The target was a DUF1877 domain-containing protein from Archangiaceae.

Target sequence: MQITTWFIAKEDEAEAIASIVTTEEHAPEEWTFIEFPLIEMELMALSAALRGTESVSGQSTMEEPLVFDEEGLIVARVVDSFIRALAQITTESEPALADAWAEKMDRDHQEPEQLREYLSQLAGFARQAIERRSPVLSLVTF

Starting minibinder sequence: QSIFQEFLELANNMYYFLERRPLSPEARQELRELILAAIRNMKEFSARRKAGDPDWEEELEERFEEQLRRFREFAEENQ

Computed backbone of the complex, before any changes:
Amino acid sequence: MQITTWFIAKEDEAEAIASIVTTEEHAPEEWTFIEFPLIEMELMALSAALRGTESVSGQSTMEEPLVFDEEGLIVARVVDSFIRALAQITTESEPALADAWAEKMDRDHQEPEQLREYLSQLAGFARQAIERRSPVLSLVTF
Amino acid sequence: QSIFQEFLELANNMYYFLERRPLSPEARQELRELILAAIRNMKEFSARRKAGDPDWEEELEERFEEQLRRFREFAEENQ
């Protein structure tokens, strides 16, 4: 399962973030980050659920990549409107949102409790980024 | 959505297919090569755009259509 890592970081830090993977850096002491086993298609489904749209297509959660390499690594800014939508998730909205999210995914089920935990984690991270007036950068290796 | 975002979405769709489908070793390698090709195209054309190449966008759109076609054929052959 691919691990997605989000950082509270500026765009000009994207190259330094990419170097974590290539240099086997231990802990990125400079950055607040979270890791989760959600891939872009699953995040796109969440974006569609947050917006109430029927289609997952066109719901990209990443901007044009800032860094690429030949080994399949990218770093890209997470779309600001997606971050703002995540920040609006509340404990009260999580159950219905988890159900909507599960419906839009292309696979079997995810456990509903696990989806709620992801929603809580992502919402908390998004609120923190907004409070700091910072972009969120995503690191993905294909 | 920019052509780079379309390419990235294609790469992510191919990666989802790679992760979720039981594929032969040969099919897995083929799909991985398609994914890496998508990333290399994005990198090449990002550099050409920054260098002021007037044809970068039209050529990248052609590369996208070809990669999309190859993925669709791959998906049909592998369920």

All complexes described here were modelled, and every binding outcome is a prediction drawn from them rather than a measurement.

## Variant 1: F4Y and Y15G

With F4Y and Y15G, both in the binder's first helix, computed binding went down from that of the starting design. Y4 kept the contact with target E64 and added P65. Glycine, however, gave up the packing of Y15 against target Q2 and F142, and it also tends to destabilize helices. The starting design remained the baseline.

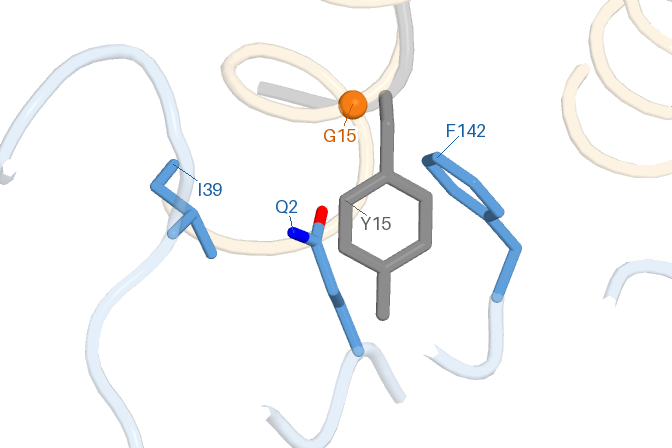
Y15G beside target Q2, I39 and F142, with the old side chain gray, the new one orange and target residues blue. Dashes in these pictures mark polar contacts in a single prediction; only those that persist from model to model count as bonds in the text.

## Variant 2: R20Y and R70A

Computed binding went up with R20Y and R70A. In the first helix, R20 had formed a salt bridge with target E42 but lay near the like charge of target R107. Tyrosine hydrogen-bonded to E42 and packed against target I39, plausibly keeping a polar partner while removing the repulsion. Position 70, in the third helix, made no lasting target contact in either form. Both edits entered the baseline.

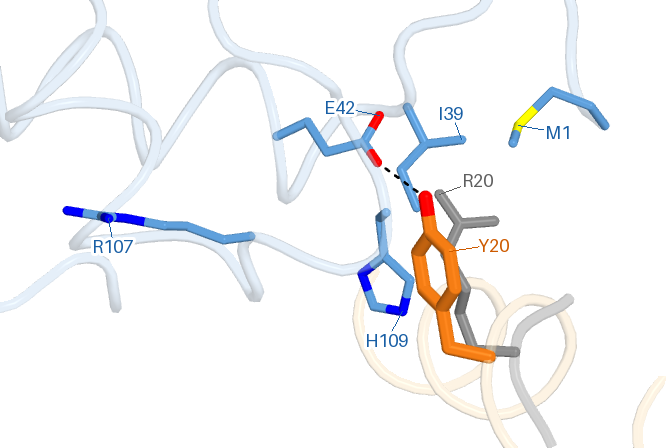
R20Y with target M1, I39, E42, R107 and H109.

## Variant 3: E19M and R49W

E19M and R49W sent computed binding sharply down. Methionine at position 19 rested against target M1, as glutamate had. In the second helix, tryptophan only grazed target E64, with which R49 had formed a salt bridge. Losing that charge pair was the likelier cause, and neither edit was kept.

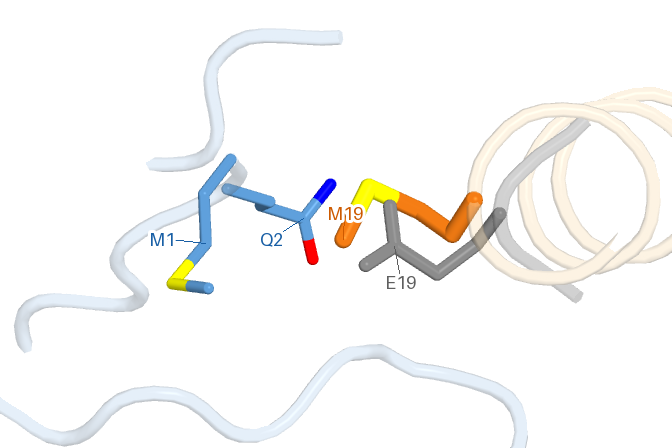
E19M near target M1 and Q2.

## Variant 4: N13Q and Q29A

Computed binding held steady with N13Q and Q29A. Asparagine and glutamine at position 13 both merely brushed target M41, while position 29, in the second helix, had no consistent target contact before or after. Both sites appeared peripheral, and the baseline stood.

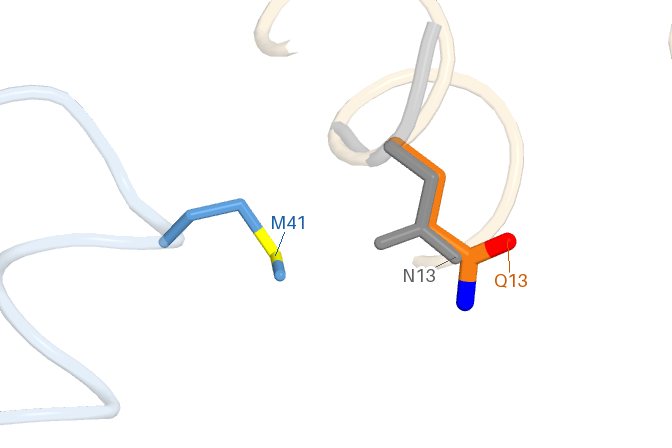
N13Q beside target M41.

## Variant 5: Y15L and K43Y

Under Y15L and K43Y, computed binding went down steeply. Leucine still packed against target Q2, I39 and F142, but could not reproduce the tyrosine's hydrogen bond to the Q2 backbone. In the second helix, Y43 added target D69 to the lysine's contacts with F68 and E70, yet removed a positive charge beside acidic residues. Either loss could have mattered, and both edits were dropped.

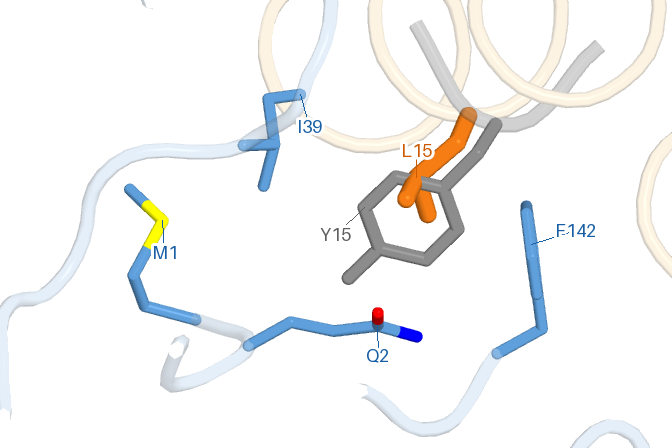
Y15L among target M1, Q2, I39 and F142.

## Variant 6: L36K and R49I

The second-helix edits L36K and R49I drove computed binding far down. K36 formed a salt bridge with target E71, on a loop that leucine had scarcely reached, but I49 lost the bridge to target E64. As in variant 3, a large decline accompanied the removal of R49, suggesting that its charge mattered, although it was never edited alone. The baseline was retained.

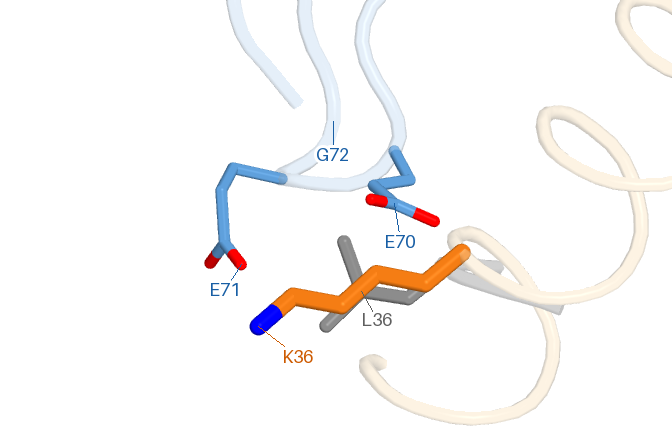
L36K with target E70, E71 and G72.

## Variant 7: F4Y and K43R

Computed binding went down markedly with F4Y and K43R. Y4 lay against target E64 as F4 had, and R43 stayed on target F68 while forming a salt bridge with E70. Elsewhere, binder I39 lost contact with target I74, and binder R40 stopped packing against target E70. These modest shifts did not clearly explain so large a decline. The variant was set aside.

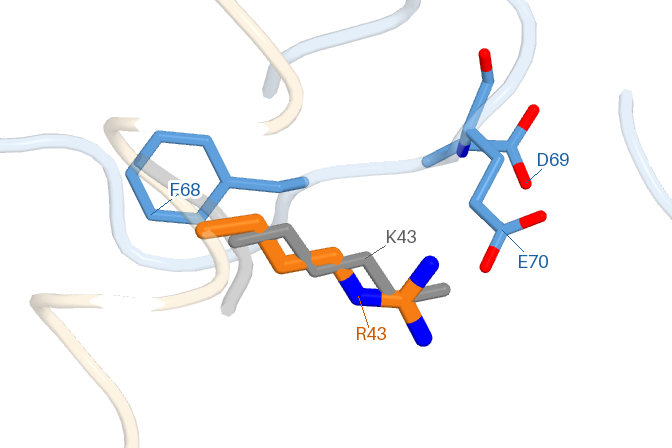
K43R alongside target F68, D69 and E70.

## Variant 8: F4E and Y20L

F4E with Y20L took computed binding far down, and the binder could no longer be placed reliably. A glutamate at position 4 would face the like charge of target E64, and leucine could not supply the hydrogen bond from Y20 to target E42. Without a dependable structure, both explanations remained conjecture. Neither edit was carried forward.

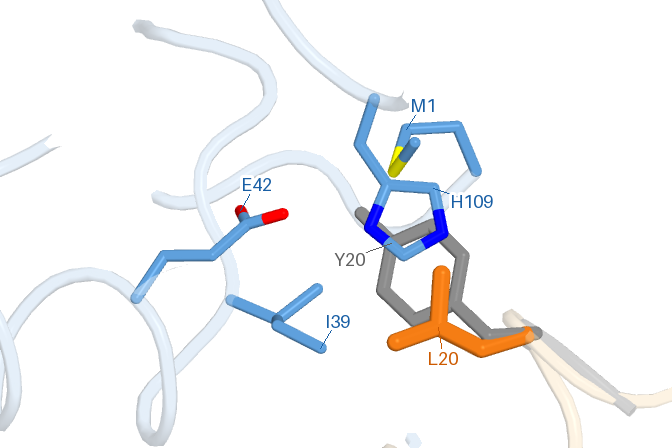
Y20L laid onto the earlier design's pose, with target M1, I39, E42 and H109.

## Variant 9: E19R and R40F

Computed binding went down after E19R and R40F. Position 19 still touched target M1 despite the charge reversal. In the second helix, F40 packed against target E70 but lacked the arginine's hydrogen bond to that residue's backbone, so this acidic loop may have preferred a donor to a nonpolar ring. The baseline was unchanged.

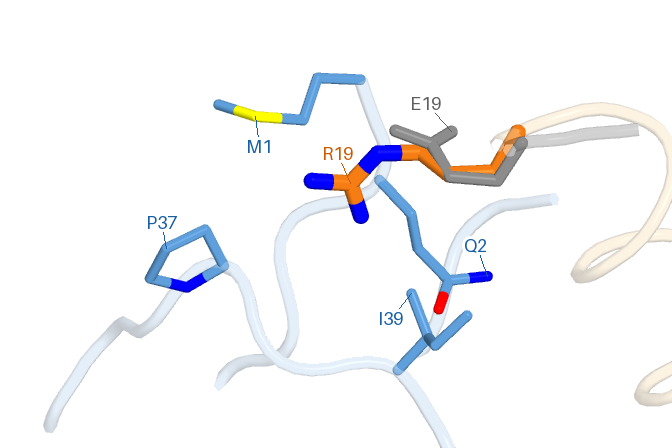
E19R near target M1, Q2, P37 and I39.

## Variant 10: E9R and A11Y

With E9R and A11Y in the first helix, computed binding went down heavily and no trustworthy pose emerged. In the baseline, E9 had hydrogen-bonded to the backbone of target G58, and A11 had sat against target F142. Tyrosine may have been too bulky for the alanine's place, though the charge reversal could also have been responsible. Both were discarded.

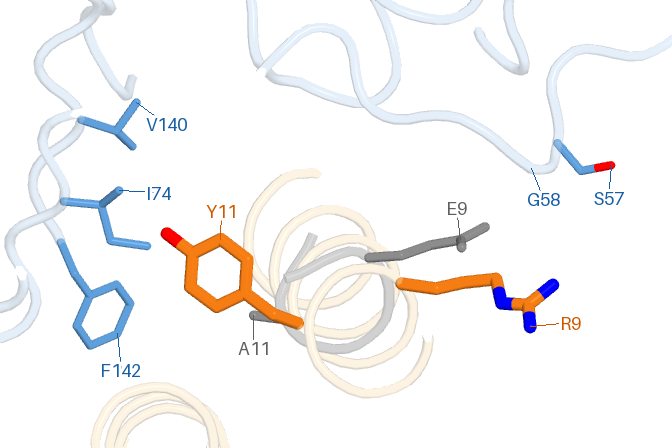
A11Y and E9R with target S57, G58, I74, V140 and F142.

## Variant 11: F4H and R32Y

F4H and R32Y brought computed binding a long way down. Histidine preserved the contact with target E64. In the second helix, R32 had hydrogen-bonded to the backbone of target F142, whereas Y32 bonded to that of target E71. Binder L8, A11 and I39 also lost contacts with target P65, F142 and I74, respectively, suggesting a loosened hydrophobic centre. The baseline stayed in place.

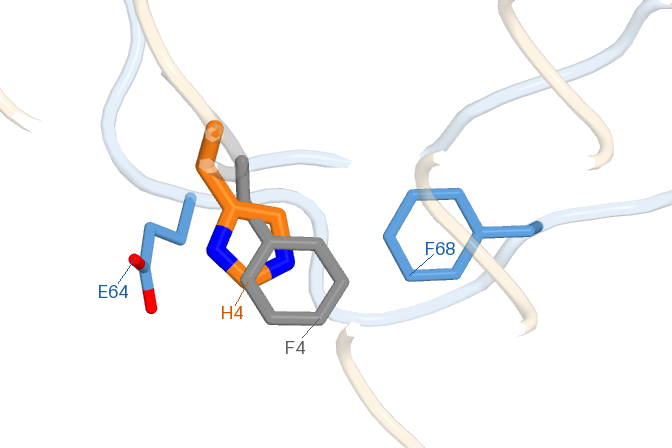
F4H beside target E64 and F68.

## Variant 12: Q1M and F4M

Computed binding went up with Q1M and F4M. At the binder's N-terminus, glutamine had only skimmed target G58, and methionine found no steady partner. M4 kept the packing against target E64, while binder M42 gained contact with target P65. A flexible side chain may have let the helices settle closer, but the two edits were not separated. This variant became the baseline.

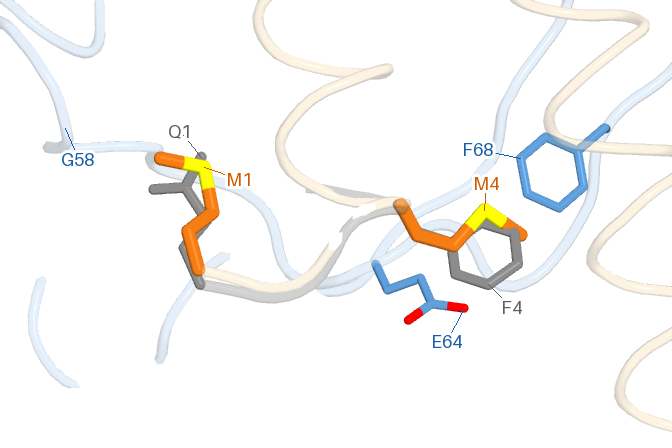
F4M and Q1M with target G58, E64 and F68.

## Variant 13: M4F and E19N

When M4F was combined with E19N, computed binding went down. The restored phenylalanine still met target E64, but binder M42 lost its contact with target P65, consistent with the proposed role of M4. The shorter N19 left target M1 and only grazed target Q2 and I39. Neither edit was adopted.

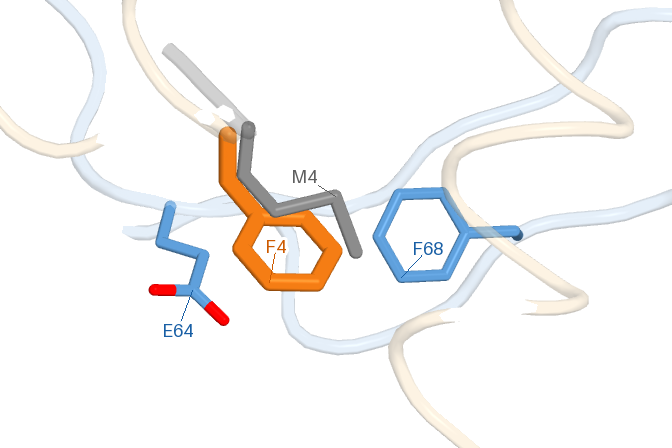
M4F next to target E64 and F68.

## Variant 14: Q5M and Y16F

Q5M and Y16F, both in the first helix, moved computed binding up. Q5 had made only glancing contact with target M62, E63 and E64, whereas methionine packed against E63 and E64, probably along their aliphatic portions. F16 retained the tyrosine's packing on target I39 and M41 but gave up its hydrogen bond to the target M105 backbone. Both edits joined the baseline.

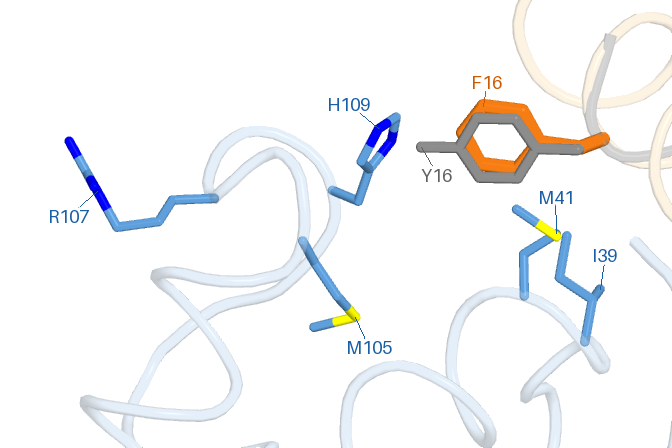
Y16F with target I39, M41, M105, R107 and H109.

## Variant 15: F16Y and E19N

Computed binding was essentially unchanged by F16Y and E19N. Either ring at position 16 covered target I39 and M41, and position 19 shifted from target M1 to Q2. The hydroxyl thus seemed optional, which pointed indirectly to Q5M as the source of the preceding gain. The baseline was kept.

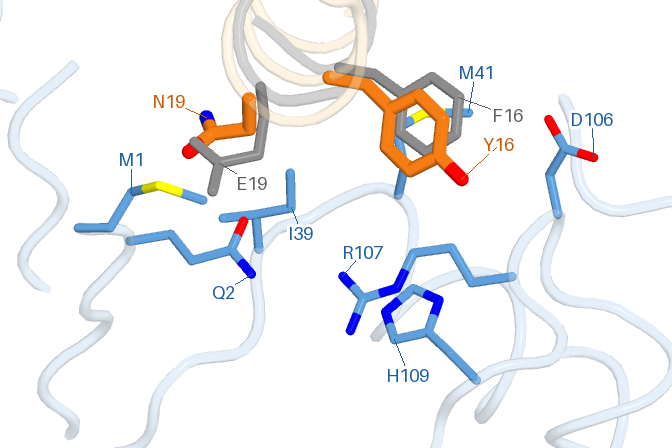
F16Y and E19N with target M1, Q2, I39, M41, D106, R107 and H109.

## Variant 16: M4F and Y15Q

M4F and Y15Q left computed binding about level. Q15 packed against target Q2 and F142, without the tyrosine's backbone hydrogen bond or its contact with target I39. Binder E19 took up both interactions, perhaps compensating. F4 stayed on target E64 and binder M42 again lost target P65, so any advantage of M4 appeared to depend on context. The baseline did not change.

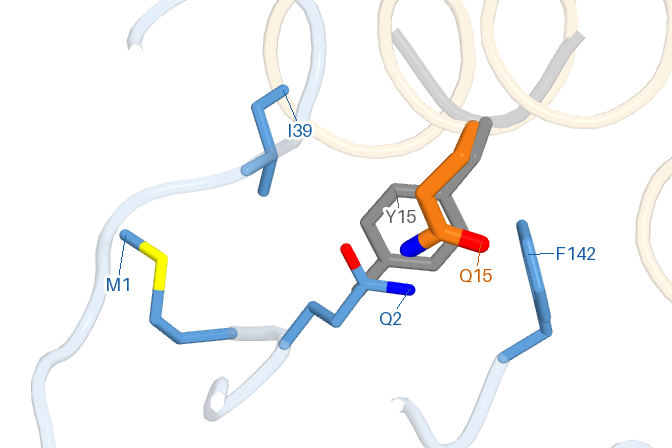
Y15Q among target M1, Q2, I39 and F142.

## Variant 17: Y15Q and E19N

Computed binding again stayed much the same with Y15Q and E19N. Q15 kept contact with target Q2 and F142, while N19 left target M1 and hardly reached target Q2 and I39. Since neither residue bonded to the Q2 backbone, that interaction appeared dispensable in this background. The edits were not retained.

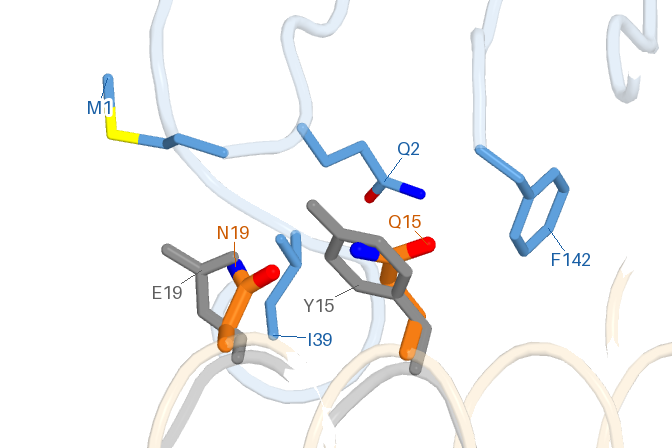
Y15Q and E19N near target M1, Q2, I39 and F142.

## The resulting design

Variant 14 was the best overall, carrying Q1M, F4M, Q5M, Y16F, R20Y and R70A. Its computed binding was far above that of the starting design, and its interface was predicted with confidence.

Final sequence: MSIMMEFLELANNMYFFLEYRPLSPEARQELRELILAAIRNMKEFSARRKAGDPDWEEELEERFEEQLRAFREFAEENQ

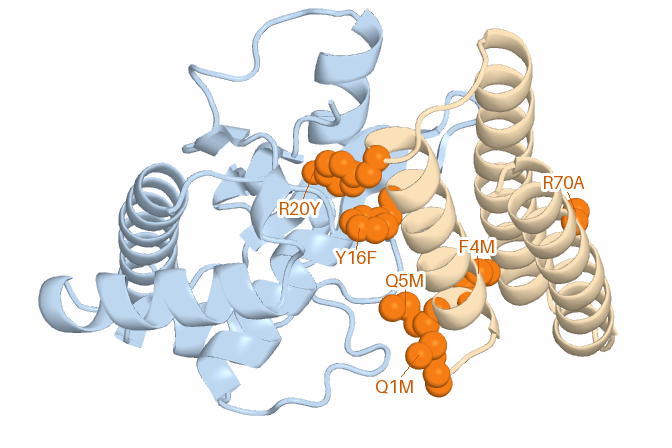
The final complex, with the target pale blue, the binder pale orange and side chains that differ from the start as orange spheres.

The predictions favored a largely hydrophobic face built from the binder's first two helices. Binder A11, N12, Y15, I35 and I39 surrounded target F142, while binder L8, I39, M42 and S46 covered target P65, F68 and I74. Methionines at binder positions 4 and 5 suited the target's E63–E64 loop. Position 16 accepted either phenylalanine or tyrosine over target I39 and M41, and Y20 combined packing with a hydrogen bond to target E42. Position 15 tolerated tyrosine or glutamine, both long and polar.

Around this face, the models favored keeping binder R49 opposite target E64, R40 and K43 beside target E70, and R32 at the target F142 backbone. They argued against replacing these basic residues with aromatic or aliphatic ones, and against bulk at binder position 11, glycine or leucine at 15, and glutamate, histidine or tyrosine at 4. Because every edit was tested with a partner, these preferences remained inferences.